Fitting an antibody Fv to a Clostridium cytoskeletal protein

This site on a polymer-forming cytoskeletal protein from Clostridium sp. poses a mixed chemical problem. Hydrophobic side chains on its strands lie near loops bearing acids, lysines and aromatic rings, so a binder has to cover greasy surface without stranding charged groups away from water.

The target sequence, possibly one domain of the protein, is: MENKSDMKISGSGSISSGVYNDIKISGSGGILGDVDCNDIKISGSASCKGEIKANNLKVSGSSSFYKDVEVKEFLKIM

The binder is an antibody Fv, and it starts as: VH: EVKLVESGGDLVKPGGSLKLSCAASGFDFSKNRMSWVRQTPDKRLEWVATIGGVIPQTYYPDSVKGRFTISRDNAKNTLYLQIDSLKSEDTAIYFCARLSARRDEDYWGQGTSVTVSS VL: DIVMTQSPATLSVTPGDRVSLSCRASQTIYNYLHWYQQKSHESPRLLIKFASTRLSGIPSRFSGSGSGSDFTLSINSVEPEDVGVYYCQNDYDISLTFGGGTKLEIK

The two are predicted to dock like this:
């Protein structure tokens, strides 16, 4: 549904567990728990401590993933 | 259905090397993170390696880092654990495990036995 | 690493007894705590996920409670088939540490 929240972290902020629309993390931010989202783009060195469920995932840089990642449509690792 | 079968356990001398294998079937192996967990003679369970599925990053506890290497061959549905510089404390039964993302179903093999003795 | 401490080390009971097994984490792990049962000559089997959610096929006499750093596995009426070792396991960080186990035996 289109009324989910977007989240954008540039720098060192963090995202709590939740259901989101689109997530964009640049810099050294993190995901502190499980997330379910539409699109997620992570650049830089983010720490992802929870499970990630997304339709589309783009990752660049050297981010870490502590739990499983499920991508339904498109995955790009640069 | 789901089956995990470990092999390659042996009696080896300290300082030696060993490569364990785990044949997987009954699930989409390439999408699943896989782990090795060992059980020492005193019955303690110790996680020793994990490799991601979709994103195949590897992780180890400090106690084995630099000596253990987890790898996978998705074409053969096979998980590996290379164990170098074997020590007496590496004596254990080594289990291959699939610990699901949501923990809906765990799968463990029956284990393969490694004994390090001079 | 997050240290998981289980007590008691051994629990000797009579069938029908209600028992509680304790697991304590060295820091908060929220609800990222799982309970396993291992019977003699078998691989571990997951009983309870995320502190309190029983897996399909696990008898209703098993229940889990707690959050943060203190967790309990309860068996409300022990049966002879419940003999084995019970482990708690941290799943909060990348290090998947196990507790030392509680051995359940029948008197």
């Amino acid at each position: 549904m289109e009324n989910k929240s977007d989240m954008k972290i540039s720098g060192s902020g963090s995202i709590s567990s939740g259901v989101y629309n689109d997530i964009k993390i640049s810099g050294s931010g993190g995901i502190l728990g499980d997330v379910d989202c539409n699109d997620i783009k992570i650049s830089g060195s983010a720490s992802c401590k929870g499970e990630i469920k997304a339709n589309n995932l783009k990752v660049s840089g050297s981010s870490s993933f502590y739990k499983d990642v499920e991508v339904k449509e498109f995955l790009k690792i640069m | 259905e789901v089956k995990l079968v470990e092999s390659g356990g042996d009696l080896v001398k300290p300082g030696g090397s060993l490569k364990l294998s785990c044949a997987a079937s009954g699930f989409d192996f390439s999408k699943n993170r896989m782990s090795w967990v060992r059980q020492t003679p005193d019955k303690r369970l110790e996680w020793v390696a994990t490799i991601g599925g979709v994103i195949p990053q590897t992780y180890y506890p400090d106690s084995v880092k630099g000596r253990f290497t987890i790898s996978r061959d998705n074409a053969k549905n096979t998980l590996y654990l290379q164990i170098d510089s074997l020590k007496s404390e590496d004596t254990a039964i080594y289990f291959c495990a699939r610990l699901s993302a949501r923990r809906d179903e765990d799968y463990w093999g029956q284990g393969t036995s490694v004994t390090v003795s001079s | 690493d997050i240290v998981m401490t289980q007590s008691p080390a051994t629990l000797s009971v009579t069938p029908g007894d209600r028992v509680s097994l304790s697991c304590r984490a060295s820091q908060t792990i929220y609800n990222y705590l799982h309970w396993y049962q291992q019977k003699s000559h078998e691989s571990p089997r997951l009983l309870i996920k995320f502190a309190s959610t029983r897996l399909s096929g696990i008898p209703s006499r098993f229940s889990g409670s707690g959050s943060g750093s203190d967790f309990t596995l309860s068996i409300n009426s022990v049966e002879p088939e419940d003999v084995g070792v019970y482990y708690c396991q941290n799943d909060y960080d990348i290090s998947l540490t196990f507790g030392g186990g509680t051995k359940l035996e029948i008197k």

Residues are numbered sequentially along each chain, not by an antibody convention. All the structures are computed, so read every effect on binding as a prediction rather than a measurement.

What happens with G to V at heavy-chain position 53? The modelled interface deteriorates sharply. The glycine has no steady contact with the target, yet the valine variant cannot be placed reliably. Contacts do not explain this; the loop may need glycine's small size or backbone freedom.

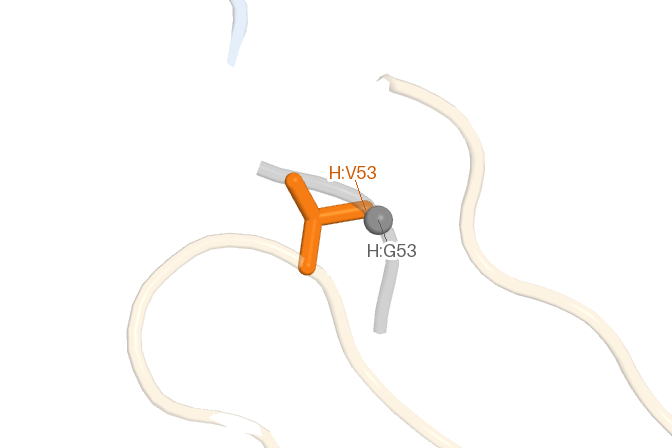
Heavy-chain G to V at position 53 is laid onto the earlier pose, old side chain gray and new orange, with no target residue (blue in other close-ups) near enough to draw. Here and below, any dashes link polar atoms that lie close in one sampled model; the text counts only contacts that most of the models share.

Does R to H at heavy-chain position 102 make a difference? Predicted binding is essentially unchanged, and arginine stays. It forms a salt bridge with target E51 but sits near the positive target K53, whereas histidine only grazes target D34, E51 and K67. Losing an attraction and a repulsion together may even out.

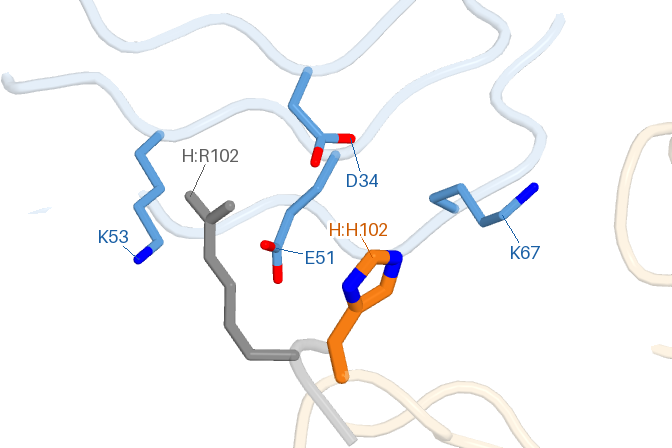
Heavy-chain R to H at position 102 is shown with target D34, E51, K53 and K67.

How does Q to N at heavy-chain position 57 fare? It is disfavored by the calculation. Glutamine hydrogen-bonds to the backbone of target S63 and F65 and rests against F65. Asparagine offers the same amide on a shorter stem, and the variant's uncertain placement suggests that reach matters.

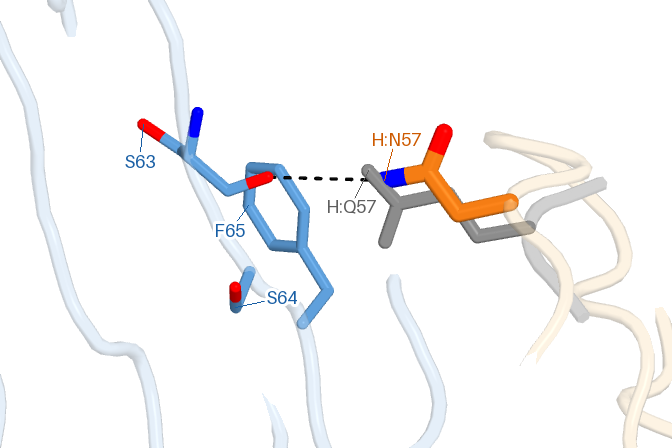
Heavy-chain Q to N at position 57 appears beside target S63, S64 and F65.

What about Y to H at light-chain position 32? Predicted binding is reduced. The tyrosine has no consistent target contact in the starting design, so no lost interaction accounts for the variant's lack of a dependable pose.

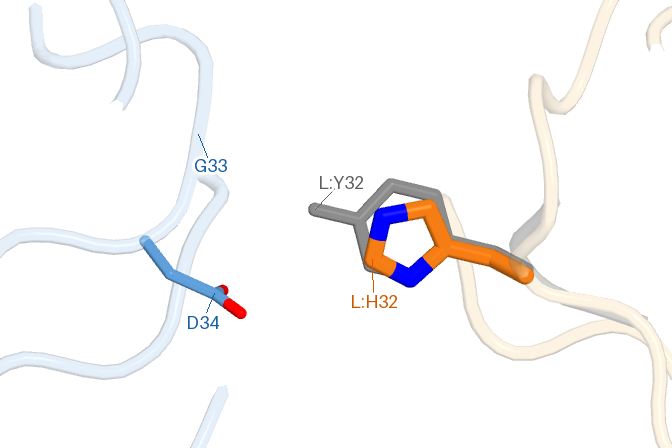
Light-chain Y to H at position 32 is laid onto the earlier pose near target G33 and D34.

What if the heavy chain takes both I to P at position 55 and Y to F at position 59? The pair is predicted to be very harmful, leaving no clear binding arrangement. Heavy-chain I55 nestles against the hydrophobic target residues L57, F65, V69 and I77, while heavy-chain Y59 hydrogen-bonds to the backbone of target F65. Proline constrains the loop and phenylalanine lacks the hydroxyl, so either could be responsible.

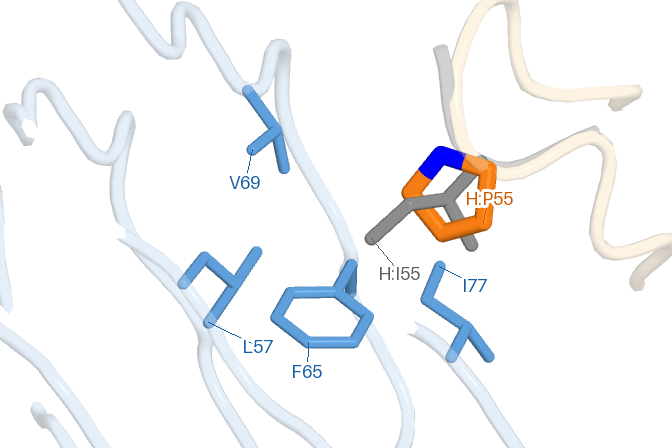
Heavy-chain I to P at position 55 is shown with target L57, F65, V69 and I77.

And I to D at heavy-chain position 55, alone? The calculation strongly disfavors it and finds no convincing pose. Aspartate would bring a charge to the hydrophobic patch that isoleucine covers, probably shedding water at a cost that nothing repays.

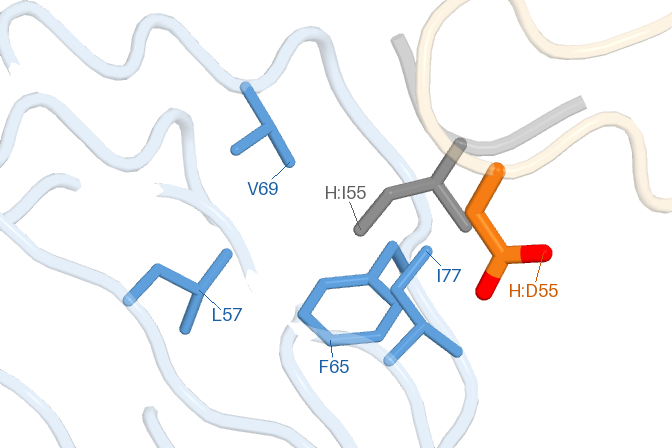
Heavy-chain I to D at position 55 is laid onto the earlier pose among target L57, F65, V69 and I77.

What comes of pairing Y to G at heavy-chain position 59 with R to Y at heavy-chain position 102? Predicted binding is greatly reduced, and the placement becomes uncertain. The side chains that bond to target F65 and E51 are both replaced. Histidine's acceptability at 102 hints that losing Y59 matters, but a bulky tyrosine at 102 could do its own damage.

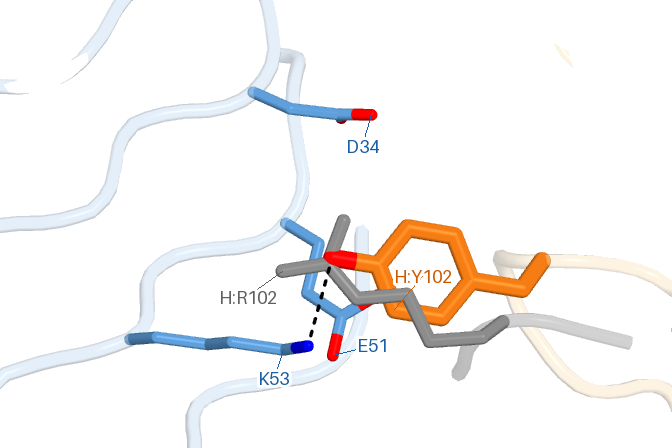
Heavy-chain R to Y at position 102 appears with target D34, E51 and K53.

How about I to A at heavy-chain position 55? The modelled interface deteriorates badly, with no reliable pose. Alanine is nonpolar but small, so the patch around target F65 and I77 seems to need bulk as well as hydrophobicity.

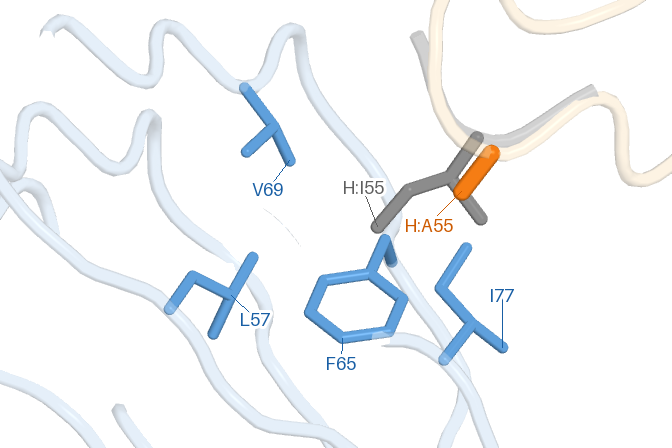
Heavy-chain I to A at position 55 is laid onto the earlier pose beside target L57, F65, V69 and I77.

Next door, what does V to I at heavy-chain position 54 do? It is predicted to be harmless but no real gain, so the starting sequence remains the best design so far. Valine brushes target V69 and L75, while isoleucine settles against both and reaches V71. More contact need not mean a better design.

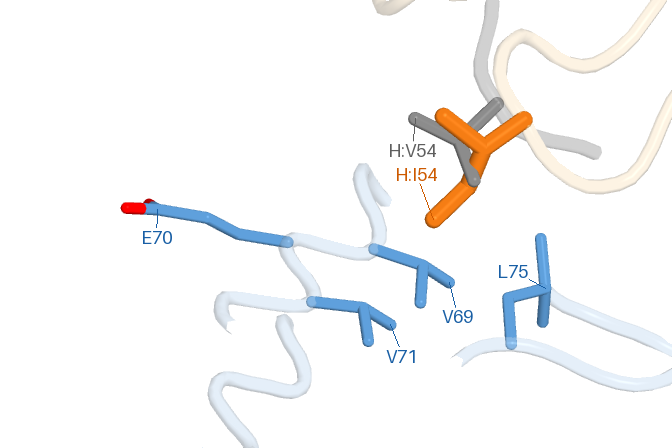
Heavy-chain V to I at position 54 is shown with target V69, E70, V71 and L75.

What follows from two heavy-chain substitutions, G to I at position 52 and A to D at position 101? The modelled interface improves, and both are carried forward. Where glycine had no steady contact, isoleucine lies against target Y66 and K67. Alanine touched target D68 and bonded to it through its backbone; aspartate instead touches target E51, with its charge close to both acids. Elsewhere, the backbone of heavy-chain G53 gains a hydrogen bond to target D68, while heavy-chain R33 loses one to target Y66. The new packing plausibly outweighs the repulsion, though neither substitution is tested alone.

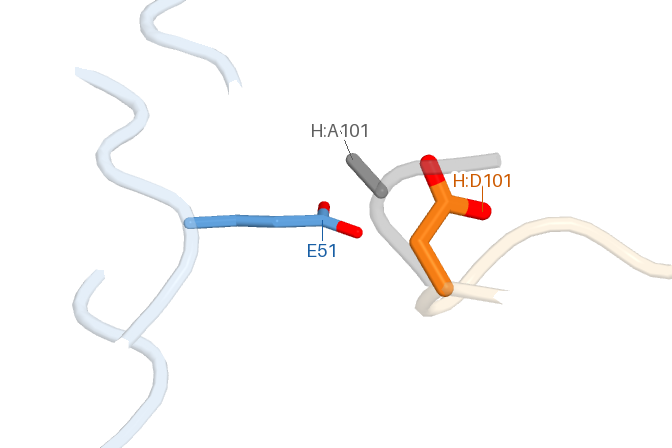
Heavy-chain A to D at position 101 appears with target E51, the old binder laid onto the new pose.

On this background, what is the effect of Q to F at heavy-chain position 57 with R to T at heavy-chain position 102? Predicted binding is much reduced, and no trustworthy pose emerges. Phenylalanine cannot make glutamine's hydrogen bonds to target S63 and F65. Threonine cannot replace arginine's salt bridges, which now reach target D34, D36 and E51. Both losses may contribute.

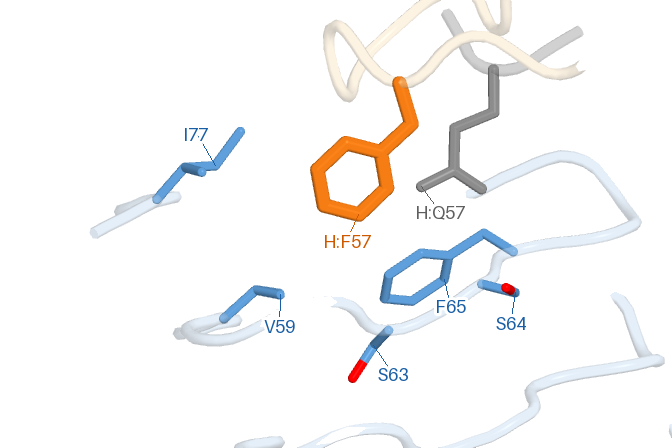
Heavy-chain Q to F at position 57 is shown with target V59, S63, S64, F65 and I77.

Where does G to L at heavy-chain position 53 lead when joined by Q to E at heavy-chain position 57? This variant is heavily disfavored by the calculation and has no settled placement. Leucine may disturb glycine's backbone bond to target D68, and glutamate's side chain cannot donate hydrogen bonds to the target backbone. The earlier valine result suggests that replacing glycine could be enough.

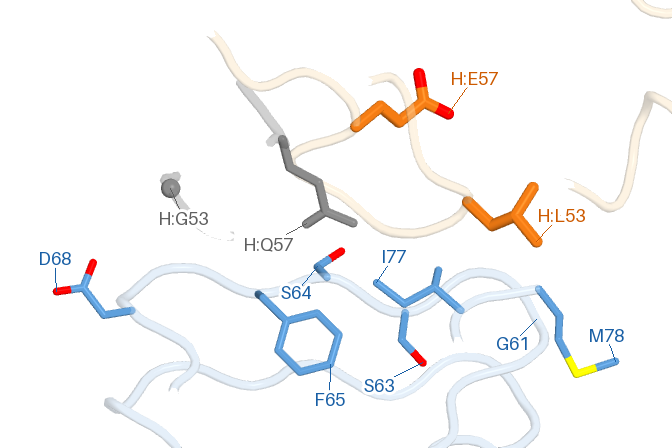
Heavy-chain G to L at position 53 and Q to E at position 57 appear with target residues including S63, S64, F65 and D68.

Does N to L at heavy-chain position 32 change anything? It is predicted to be helpful and joins the best design so far. Both side chains only skim target D68, so the benefit may be indirect. Heavy-chain R98 gains a salt bridge with target D68, heavy-chain R33 recovers its bond to the target Y66 backbone, and heavy-chain I52 reaches target F65. Target D68 also loses its bond to heavy-chain G53 and is no longer close to the charge of heavy-chain D101.

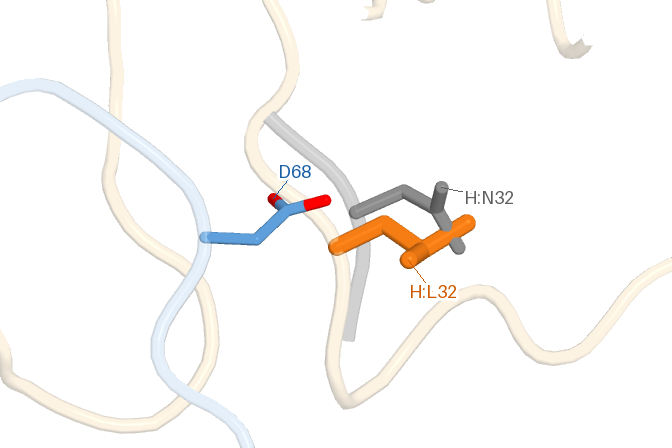
Heavy-chain N to L at position 32 is shown with target D68.

What does Q to S at heavy-chain position 57 bring? The modelled interface deteriorates. Serine makes only glancing contact with target F65, giving up the backbone hydrogen bonds and the packing against target S64. Like asparagine, it is polar but probably too short.

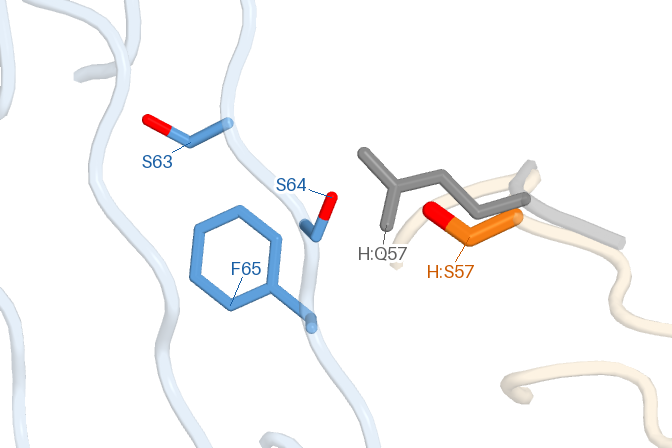
Heavy-chain Q to S at position 57 appears beside target S63, S64 and F65.

How does the design respond to D to N at heavy-chain position 101? Predicted binding is improved, and the substitution is kept. Aspartate has a salt bridge with target K67 but sits near the acidic target D34 and E51. Asparagine still touches E51 and hydrogen-bonds to target D68, while light-chain Y32 now bonds to target D34 and leans on K67. Relief of repulsion is a likely reason for the gain, which comes despite losing the heavy-chain R33 bond to target Y66 and the salt bridges of heavy-chain R98 and light-chain D91.

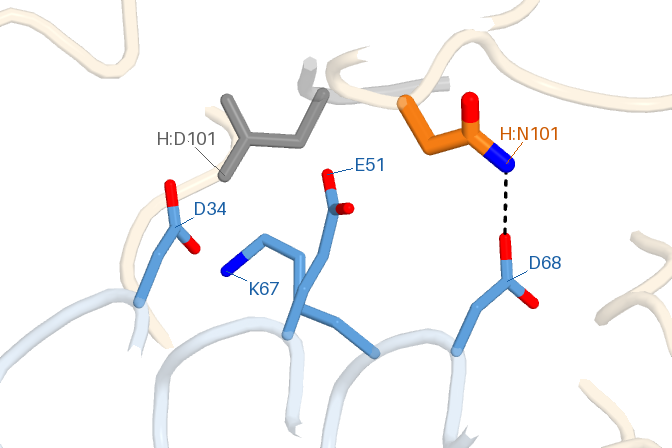
Heavy-chain D to N at position 101 is shown with target D34, E51, K67 and D68.

What of I to G at light-chain position 94? Predicted binding stays about the same, and isoleucine is retained. Its packing against target Y66 dwindles to a faint touch with glycine, but heavy-chain R33 regains its bond to that residue's backbone, perhaps compensating.

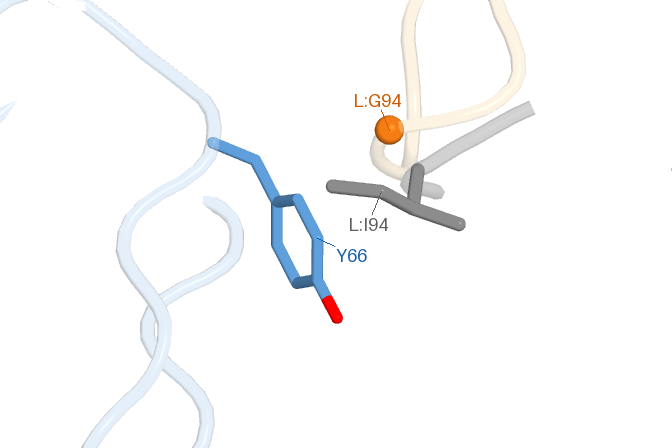
Light-chain I to G at position 94 appears with target Y66.

The best design overall carries three heavy-chain substitutions: N to L at position 32, G to I at position 52 and A to N at position 101, by way of aspartate. The calculation favors it greatly over the start, although confidence in its modelled interface is only moderate.

Its sequence is: VH: EVKLVESGGDLVKPGGSLKLSCAASGFDFSKLRMSWVRQTPDKRLEWVATIIGVIPQTYYPDSVKGRFTISRDNAKNTLYLQIDSLKSEDTAIYFCARLSNRRDEDYWGQGTSVTVSS VL: DIVMTQSPATLSVTPGDRVSLSCRASQTIYNYLHWYQQKSHESPRLLIKFASTRLSGIPSRFSGSGSGSDFTLSINSVEPEDVGVYYCQNDYDISLTFGGGTKLEIK

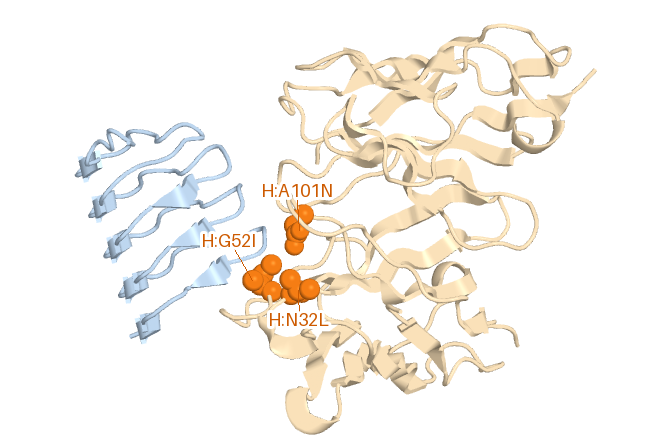
The whole final complex shows the target in pale blue and the binder in pale orange, with side chains that differ from the start as orange spheres.

So what does this target want from a binder? The predictions favor substantial hydrophobic side chains at heavy-chain position 55, against target F65, V69 and I77, and probably at heavy-chain position 52, against target F65 and Y66. They favor a long, neutral amide at heavy-chain position 57 to bond with the target backbone, alongside heavy-chain Y59. Facing the target's acids, they prefer neutral asparagine to aspartate at heavy-chain position 101, with heavy-chain R102 supplying salt bridges, though histidine is tolerated there in the starting design. Leucine at heavy-chain position 32 and tyrosine at light-chain position 32 are also preferred, while heavy-chain position 54 and light-chain position 94 allow some latitude. On the heavy chain, the predictions argue against bulk at 53, a small or charged residue at 55, a shorter side chain at 57 and a negative charge at 101.